Substitutions in a nanobody against a Bacteroidales biotin carboxyl carrier protein

The starting design was a nanobody (VHH) that sat with all three CDRs and part of its framework against the biotin carboxyl carrier protein subunit of acetyl-CoA carboxylase from a Bacteroidales bacterium. Every structure and effect on binding described here is a computed estimate, presumably reasonable but never measured. Numbering is sequential along each chain, without an antibody scheme.

Target: MEDQFNVNDQEQFVDFVIDNDVYRTTLNKTYKKRKPYEPHNPKKITSFMPGTIQEVFVAPGQEVTATTVLCILEAMKMKNLIFPPYNGVIKAINVTSGQMVPKNFVLIELE

Starting design: DVQLQASGGGSVQAGGSLRLSCVASQNISNILVQGWYRQVPGSQRERVALIQSGSIQYAGSVEGRFTISRDNAKNSIYLQMNNLKPEDSAVYYCRAIDTNDYWGQGTQVTVSS

In silico complex, binder last:
């Protein structure tokens, strides 16, 4: 499964995201207060293909950023680094080293 | 290609201290994960200490006794090992991870009673 949208800090209007997360407003006559776009990202980080978890590098309660390696998913003899889709705090680790996982398995949950 | 050279092992009596060093052949400031692992013959390598994005983790058996650190100017990673116990005897390996997985050659630590 592919990750959720990683659209944040995108300005403007007209588009972006494939859905209607784009705000369409007319400011011609009346300014209306609008809230910043807040993406509805899943807090569940899933495997994008079947494979074996080589190693988990984070623990519950740990603060993570977009460059934090959560774990390594080994598939087709390739090591795939798994990163969080946004900054956050680790809520749960659902895998251990050596575990085989199917596609779309919930590996790690963010708070 | 990054090459890691581990050193600083040796023999020491229980209660003693050692400092392991791991020097990288190239600048390691872009490496995402760095750590120290150890292996006793016949067993799998086990994680001892890990640094990532300013976060540090230790194995429970070494917490409070070992300290991992990094000196980017010297392309080096260190493991200060205090209050050593016989069960800490192992070959210690440093590791660095980006898109590639790099391991040092290991350095033997032997702690006698």

The binder's L32, V33, L50 and I97 covered a hydrophobic patch formed by the target's F57, V69 and F83. Its Y37, R47 and R95 gathered around target E55, while D101 paired with target K79. In CDR2, Q52, S55 and Q57 supplied hydrogen bonds. Each trial altered the best design so far, the incumbent, and was compared with it. All substitutions are in the binder.

Trial 1 combined Q52T, S53W, Q57N and D101S. Q52 had hydrogen-bonded to the target's V69 backbone, S53 had grazed its T67 and T68, Q57 had bonded to its Q62 and F57 backbone, and D101 had paired with its K79. The variant was predicted to bind far worse and had no reliable pose. Shortening both glutamines while adding a bulky tryptophan may have disrupted the fit of CDR2.

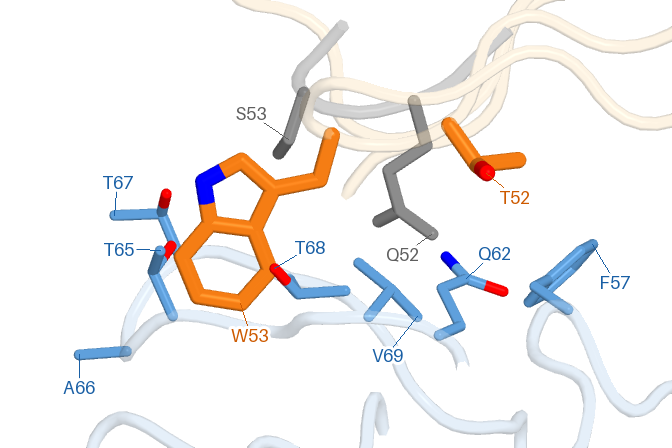
Q52T and S53W overlaid on the incumbent's pose near target T67, T68 and V69, with old side chains gray, new ones orange and target residues blue. These views use one predicted model apiece and draw its polar contacts as dashes; the text counts only contacts that most of the models share.

Trial 2 made L32Y, D98F and D101R. On the target, L32 had rested against V69 and F83, D98 had brushed L81, and D101 had formed the K79 salt bridge. This was a much poorer predicted binder. Y32 added contact with target L81, but F98 found no lasting partner and R101 only skimmed target E74. The pose shifted, and binder R47 lost its packing against target E55 and F57. Placing a positive charge near the target's lysine may have contributed.

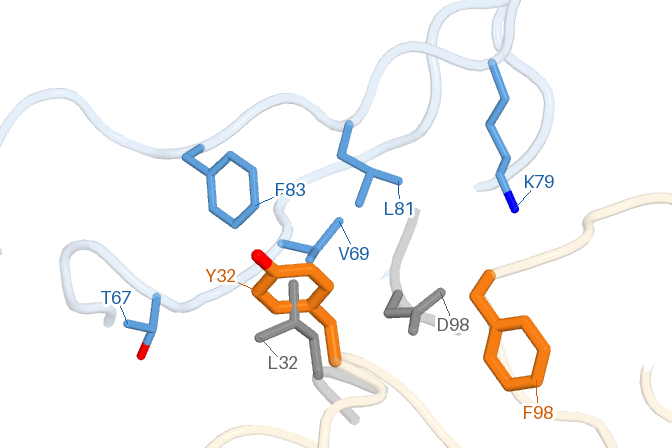
L32Y and D98F with target V69, L81 and F83.

In trial 3, L32K, L50A, Q52L and D101T replaced the leucine on target V69 and F83, the leucine on target F57, the glutamine bonded to the target's V69 backbone and the partner of target K79. The result was predicted to bind far worse, and could not be docked with confidence. Lost hydrophobic cover and a lost hydrogen bond were both plausible causes.

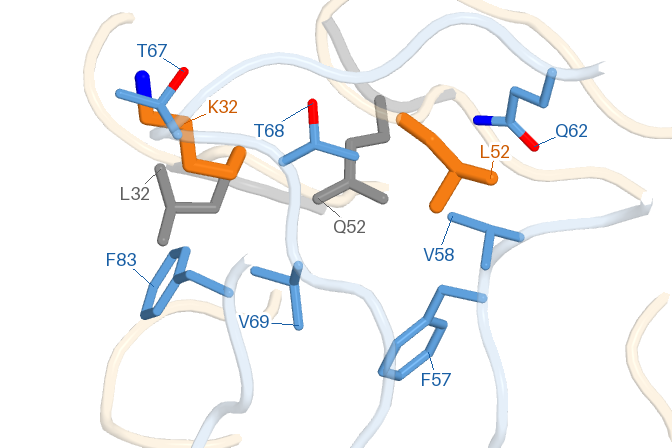
Q52L and L32K overlaid on the incumbent's pose near target T68, V69 and F83.

Trial 4 tested L50A, R95L and D101N, where the old residues had covered target F57 and formed salt bridges with target E55 and K79, respectively. It gave a far poorer predicted binder with no dependable pose. Removing charge pairing and packing together probably left too little to hold the nanobody in place.

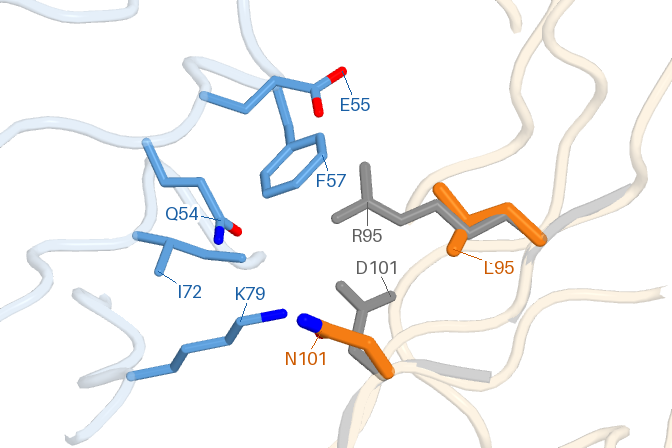
D101N and R95L overlaid on the incumbent's pose near target E55 and K79.

Trial 5 was T99Y alone, at a CDR3 position that had no consistent contact with the target. The variant was predicted to bind about as well as the incumbent and was not kept. Y99 lay against target L81 and F83, while binder R47 lost contact with target F57. The added packing may have been too peripheral to matter, or offset by that loss.

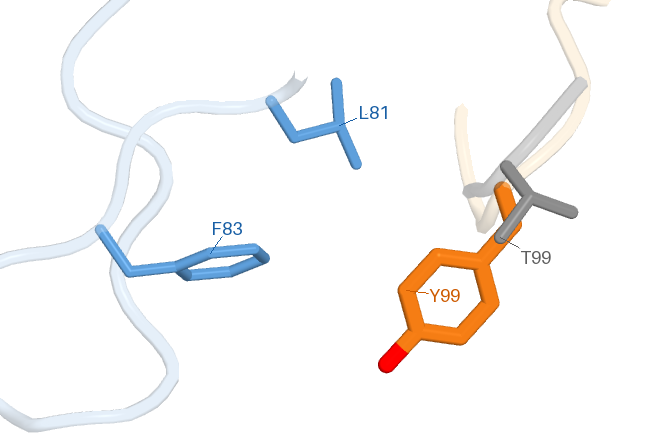
T99Y beside target L81 and F83.

Trial 6 brought together S53I, R95Y and D101N. S53 had lightly touched target T67 and T68, and R95 and D101 had paired with target E55 and K79. Once more the design was predicted to bind far worse, without a trustworthy pose. As in trial 4, both CDR3 salt bridges were gone, which suggested that at least one mattered.

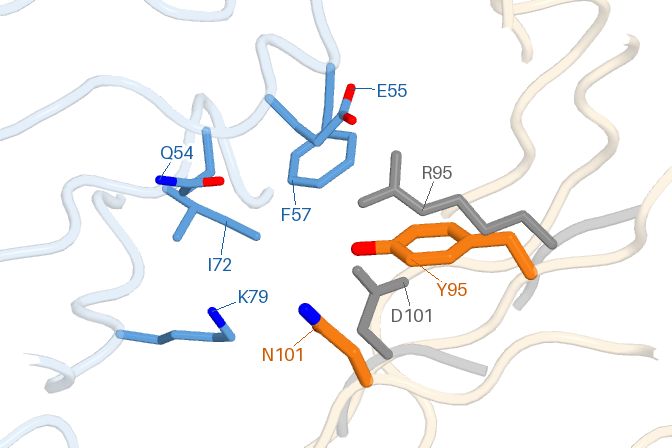
R95Y and D101N near target E55 and K79.

Trial 7 introduced V33I, Q34L, S53D and Q57M. V33 had packed against target F57 and V69, Q34 had no stable contact, S53 had grazed target T67 and T68, and Q57 had bonded to the target's Q62 and F57 backbone. The variant was a better predicted binder and became the incumbent, carrying all four substitutions forward. D53 hydrogen-bonded to both threonines, I33 kept the valine's partners, and binder I97 gained packing on target L81. L34 made no lasting contact, and M57 gave up the glutamine's bonds. A carboxylate suits threonine hydroxyls, so D53 was a likely contributor, although this trial did not isolate it.

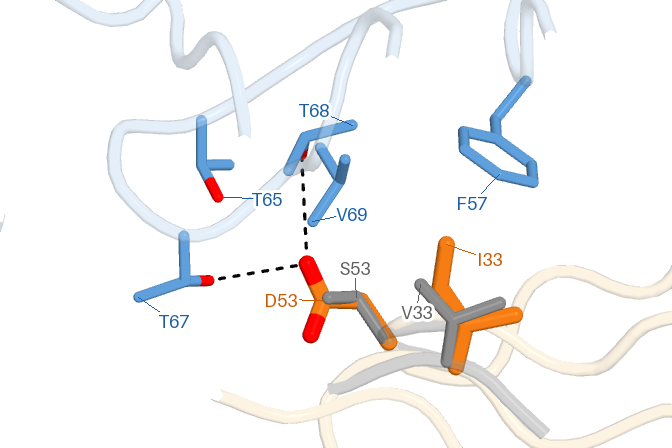
V33I and S53D near target F57, T67, T68 and V69, with the earlier binder overlaid on the variant's pose.

Trial 8 applied I33W, D53N and R95W to residues that had packed on target F57 and V69, bonded to target T67 and T68, and paired with target E55. A far poorer predicted binder resulted, with no credible pose. The tryptophans may have crowded the interface, and another partner of E55 could not be supplied by either.

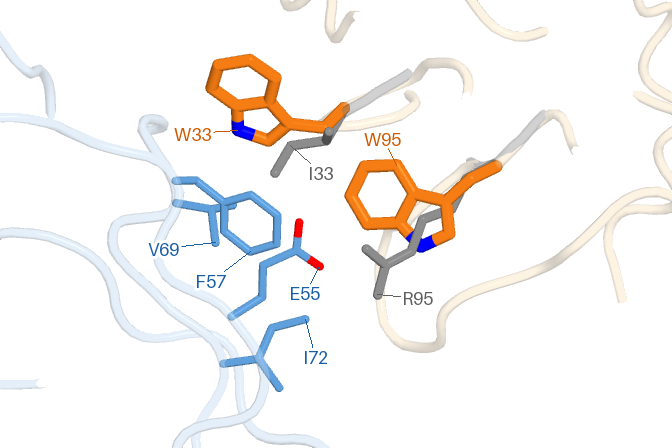
I33W and R95W overlaid on the incumbent's pose near target E55, F57 and V69.

Trial 9 comprised D53R, D98R and D101N. These aspartates had, in order, bonded to target T67 and T68, brushed target L81 and paired with target K79. The design was predicted to bind worse. R53 kept the bond to T67 but not to T68, R98 still only brushed L81, and N101 lost steady contact. The cost could have come from those lost interactions or from the large shift toward positive charge.

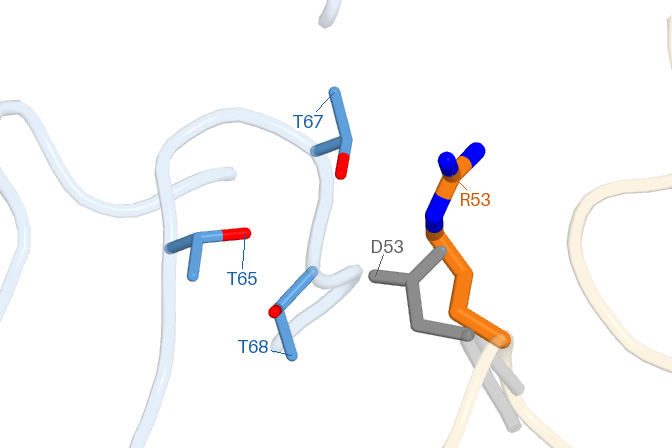
D53R beside target T65, T67 and T68.

Trial 10 joined L32Y, I33V and T99Y. L32 had touched target V69 and F83, I33 had touched target F57 and V69, and T99 had no regular partner. Predicted binding was essentially unchanged, so the incumbent stayed. Y32 extended to target T67 and L81, V33 kept the isoleucine's partners, and Y99 grazed L81. Broader packing by the tyrosine may have been canceled by the smaller valine, or neither may have mattered much.

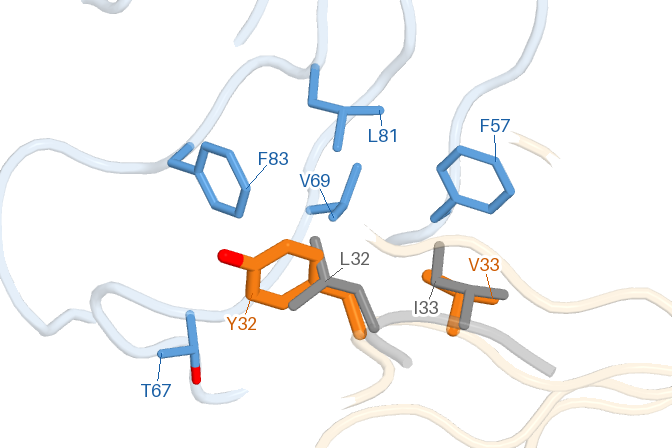
L32Y and I33V against target F57, V69, L81 and F83.

Trial 11 made only D53P, replacing the aspartate bonded to target T67 and T68. The proline variant was a poorer predicted binder. P53 made only faint contact with the threonines, and binder I97 came off target L81, although binder S55 and M57 gained contacts with target Q62 and F57. Proline has no side-chain hydrogen-bonding group and also constrains the loop, and either could explain the decline.

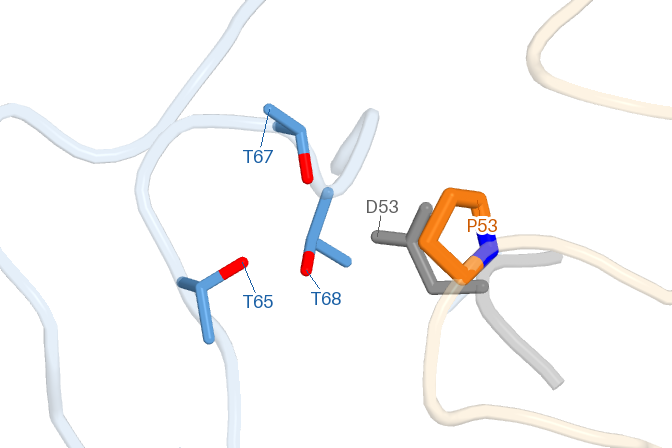
D53P beside target T65, T67 and T68.

Trial 12 used L32G, I33E, R95I and I97T. L32, I33 and I97 had together covered target F57, V69, L81 and F83, and R95 had paired with target E55. The variant was predicted to bind far worse, and its placement was uncertain. It stripped nonpolar surface, directed a charge at the hydrophobic patch and removed a salt bridge, any of which could have been costly.

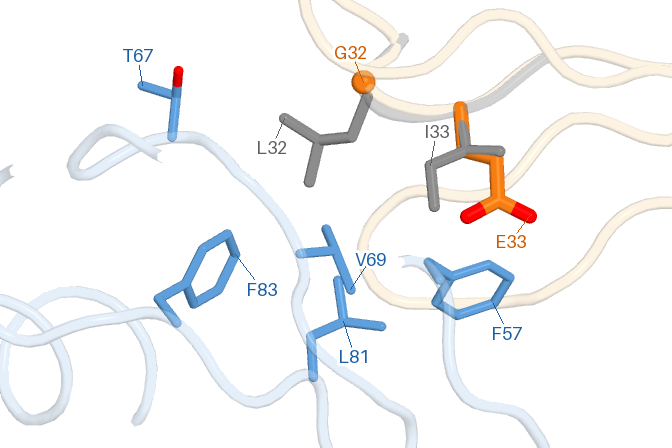
I33E and L32G overlaid on the incumbent's pose near target F57, V69 and F83.

Trial 13 returned to the aspartate bonded to target T67 and T68, with D53Y alone. This variant was predicted to bind worse. Y53 leaned on T67 but bonded to neither threonine. Together with the proline result, this implied that the hydrogen bonds were worth more here than nonpolar contact.

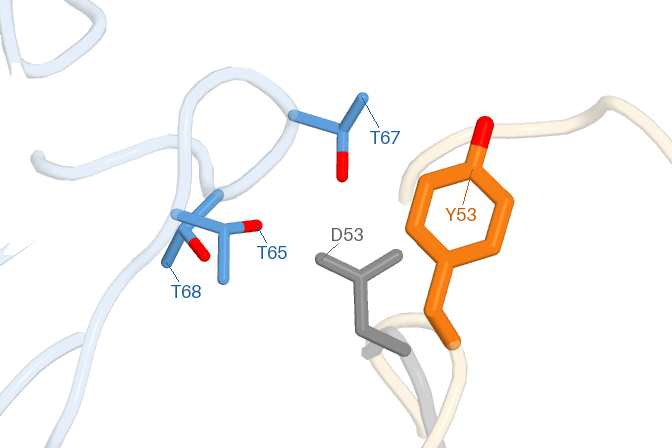
D53Y beside target T65, T67 and T68.

Trial 14 was M57Y, where the methionine had only skimmed target F57 and Q62. It was neither a better nor a poorer predicted binder, and was set aside. Y57 had no persistent contact, suggesting that this position contributed little in the incumbent.

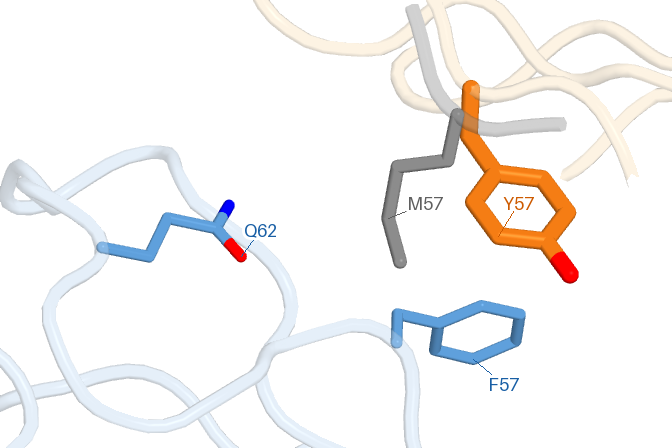
M57Y near target F57 and Q62.

In trial 15, D101L replaced the aspartate paired with target K79. The design was predicted to bind about equally well and was not adopted. L101 packed against the lysine, and binder R95 no longer sat close to that like charge. Packing and reduced repulsion may have compensated for the salt bridge. Its loss alone was therefore an unlikely explanation for the earlier declines.

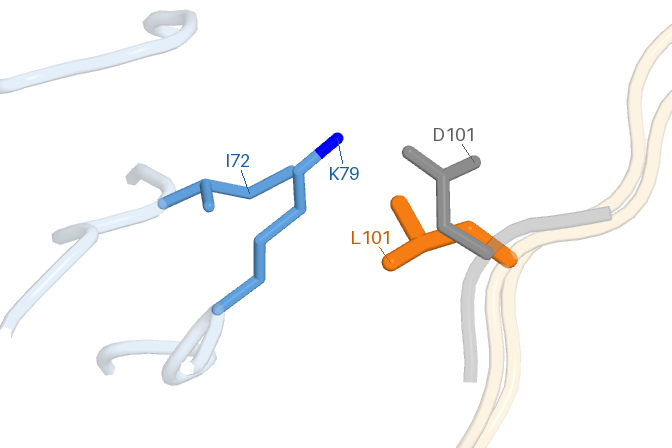
D101L near target I72 and K79.

Trial 16 combined L32Y, Q52N and T99Y. L32 had packed on target V69 and F83, Q52 had rested on target T68 and V69 and bonded to the V69 backbone, and T99 had no steady partner. The variant was predicted to bind better and became the incumbent with all three substitutions. N52 hydrogen-bonded to the backbones of both target F57 and V69, Y32 added target L81, and Y99 grazed it. Binder D53 gained a bond to target T65 and packed against T67 and T68. The shorter amide may have let CDR2 settle closer. Both tyrosines had appeared in trial 10 without benefit, which pointed toward N52, but that variant also differed at position 33, so the credit remained uncertain.

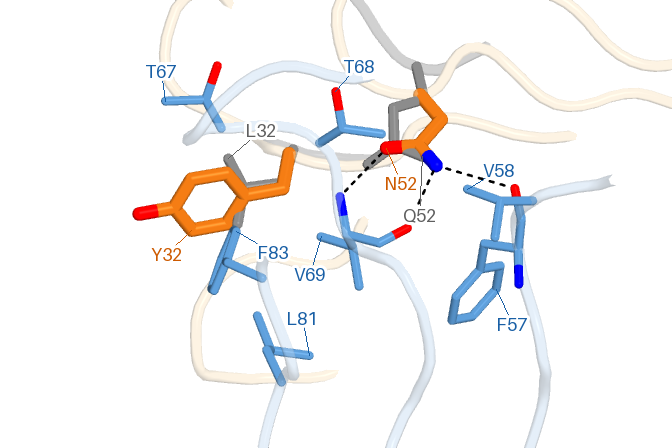
Q52N and L32Y with target F57, V69, L81 and F83.

Trial 17 made L50F alone, at the leucine packed against target F57. It produced a better predicted binder and was kept. F50 had the same partner, so no new contact accounted for the gain. A larger aromatic face probably covered the target's ring more fully.

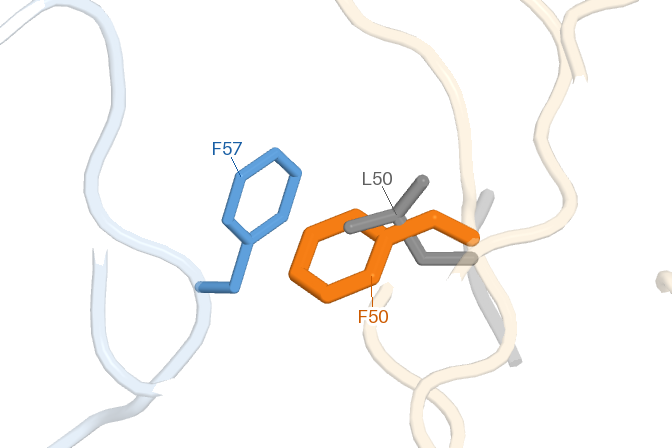
L50F against target F57.

That variant was the best overall, a far better predicted binder than the starting design, with a confidently modelled interface. It carried L32Y, V33I, Q34L, L50F, Q52N, S53D, Q57M and T99Y.

Final design: DVQLQASGGGSVQAGGSLRLSCVASQNISNIYILGWYRQVPGSQRERVAFINDGSIMYAGSVEGRFTISRDNAKNSIYLQMNNLKPEDSAVYYCRAIDYNDYWGQGTQVTVSS

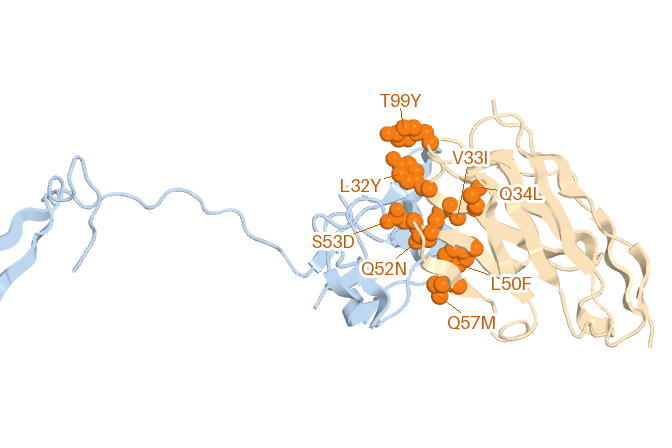
The whole final complex, with the target pale blue, the binder pale orange and side chains that differ from the start shown as orange spheres.

The predictions favor hydrophobic cover over the target's F57, V69, L81 and F83, supplied by phenylalanine at binder position 50, a branched aliphatic residue at 33, and tyrosine or leucine at 32. In CDR2 they favor asparagine at 52 to reach the target's backbone and aspartate at 53 to meet its T65, T67 and T68. They also favor keeping binder Y37, R47 and R95 around target E55, though the first two were never varied and R95 was only replaced alongside other residues, always with loss of the pose. Binder positions 57, 99 and 101 appeared more tolerant. The predictions argue against proline or tyrosine at 53 and, less certainly because the substitutions came in groups, against shrinking or charging the residues over the hydrophobic patch, adding tryptophans to the interface, or facing target K79 with another positive charge.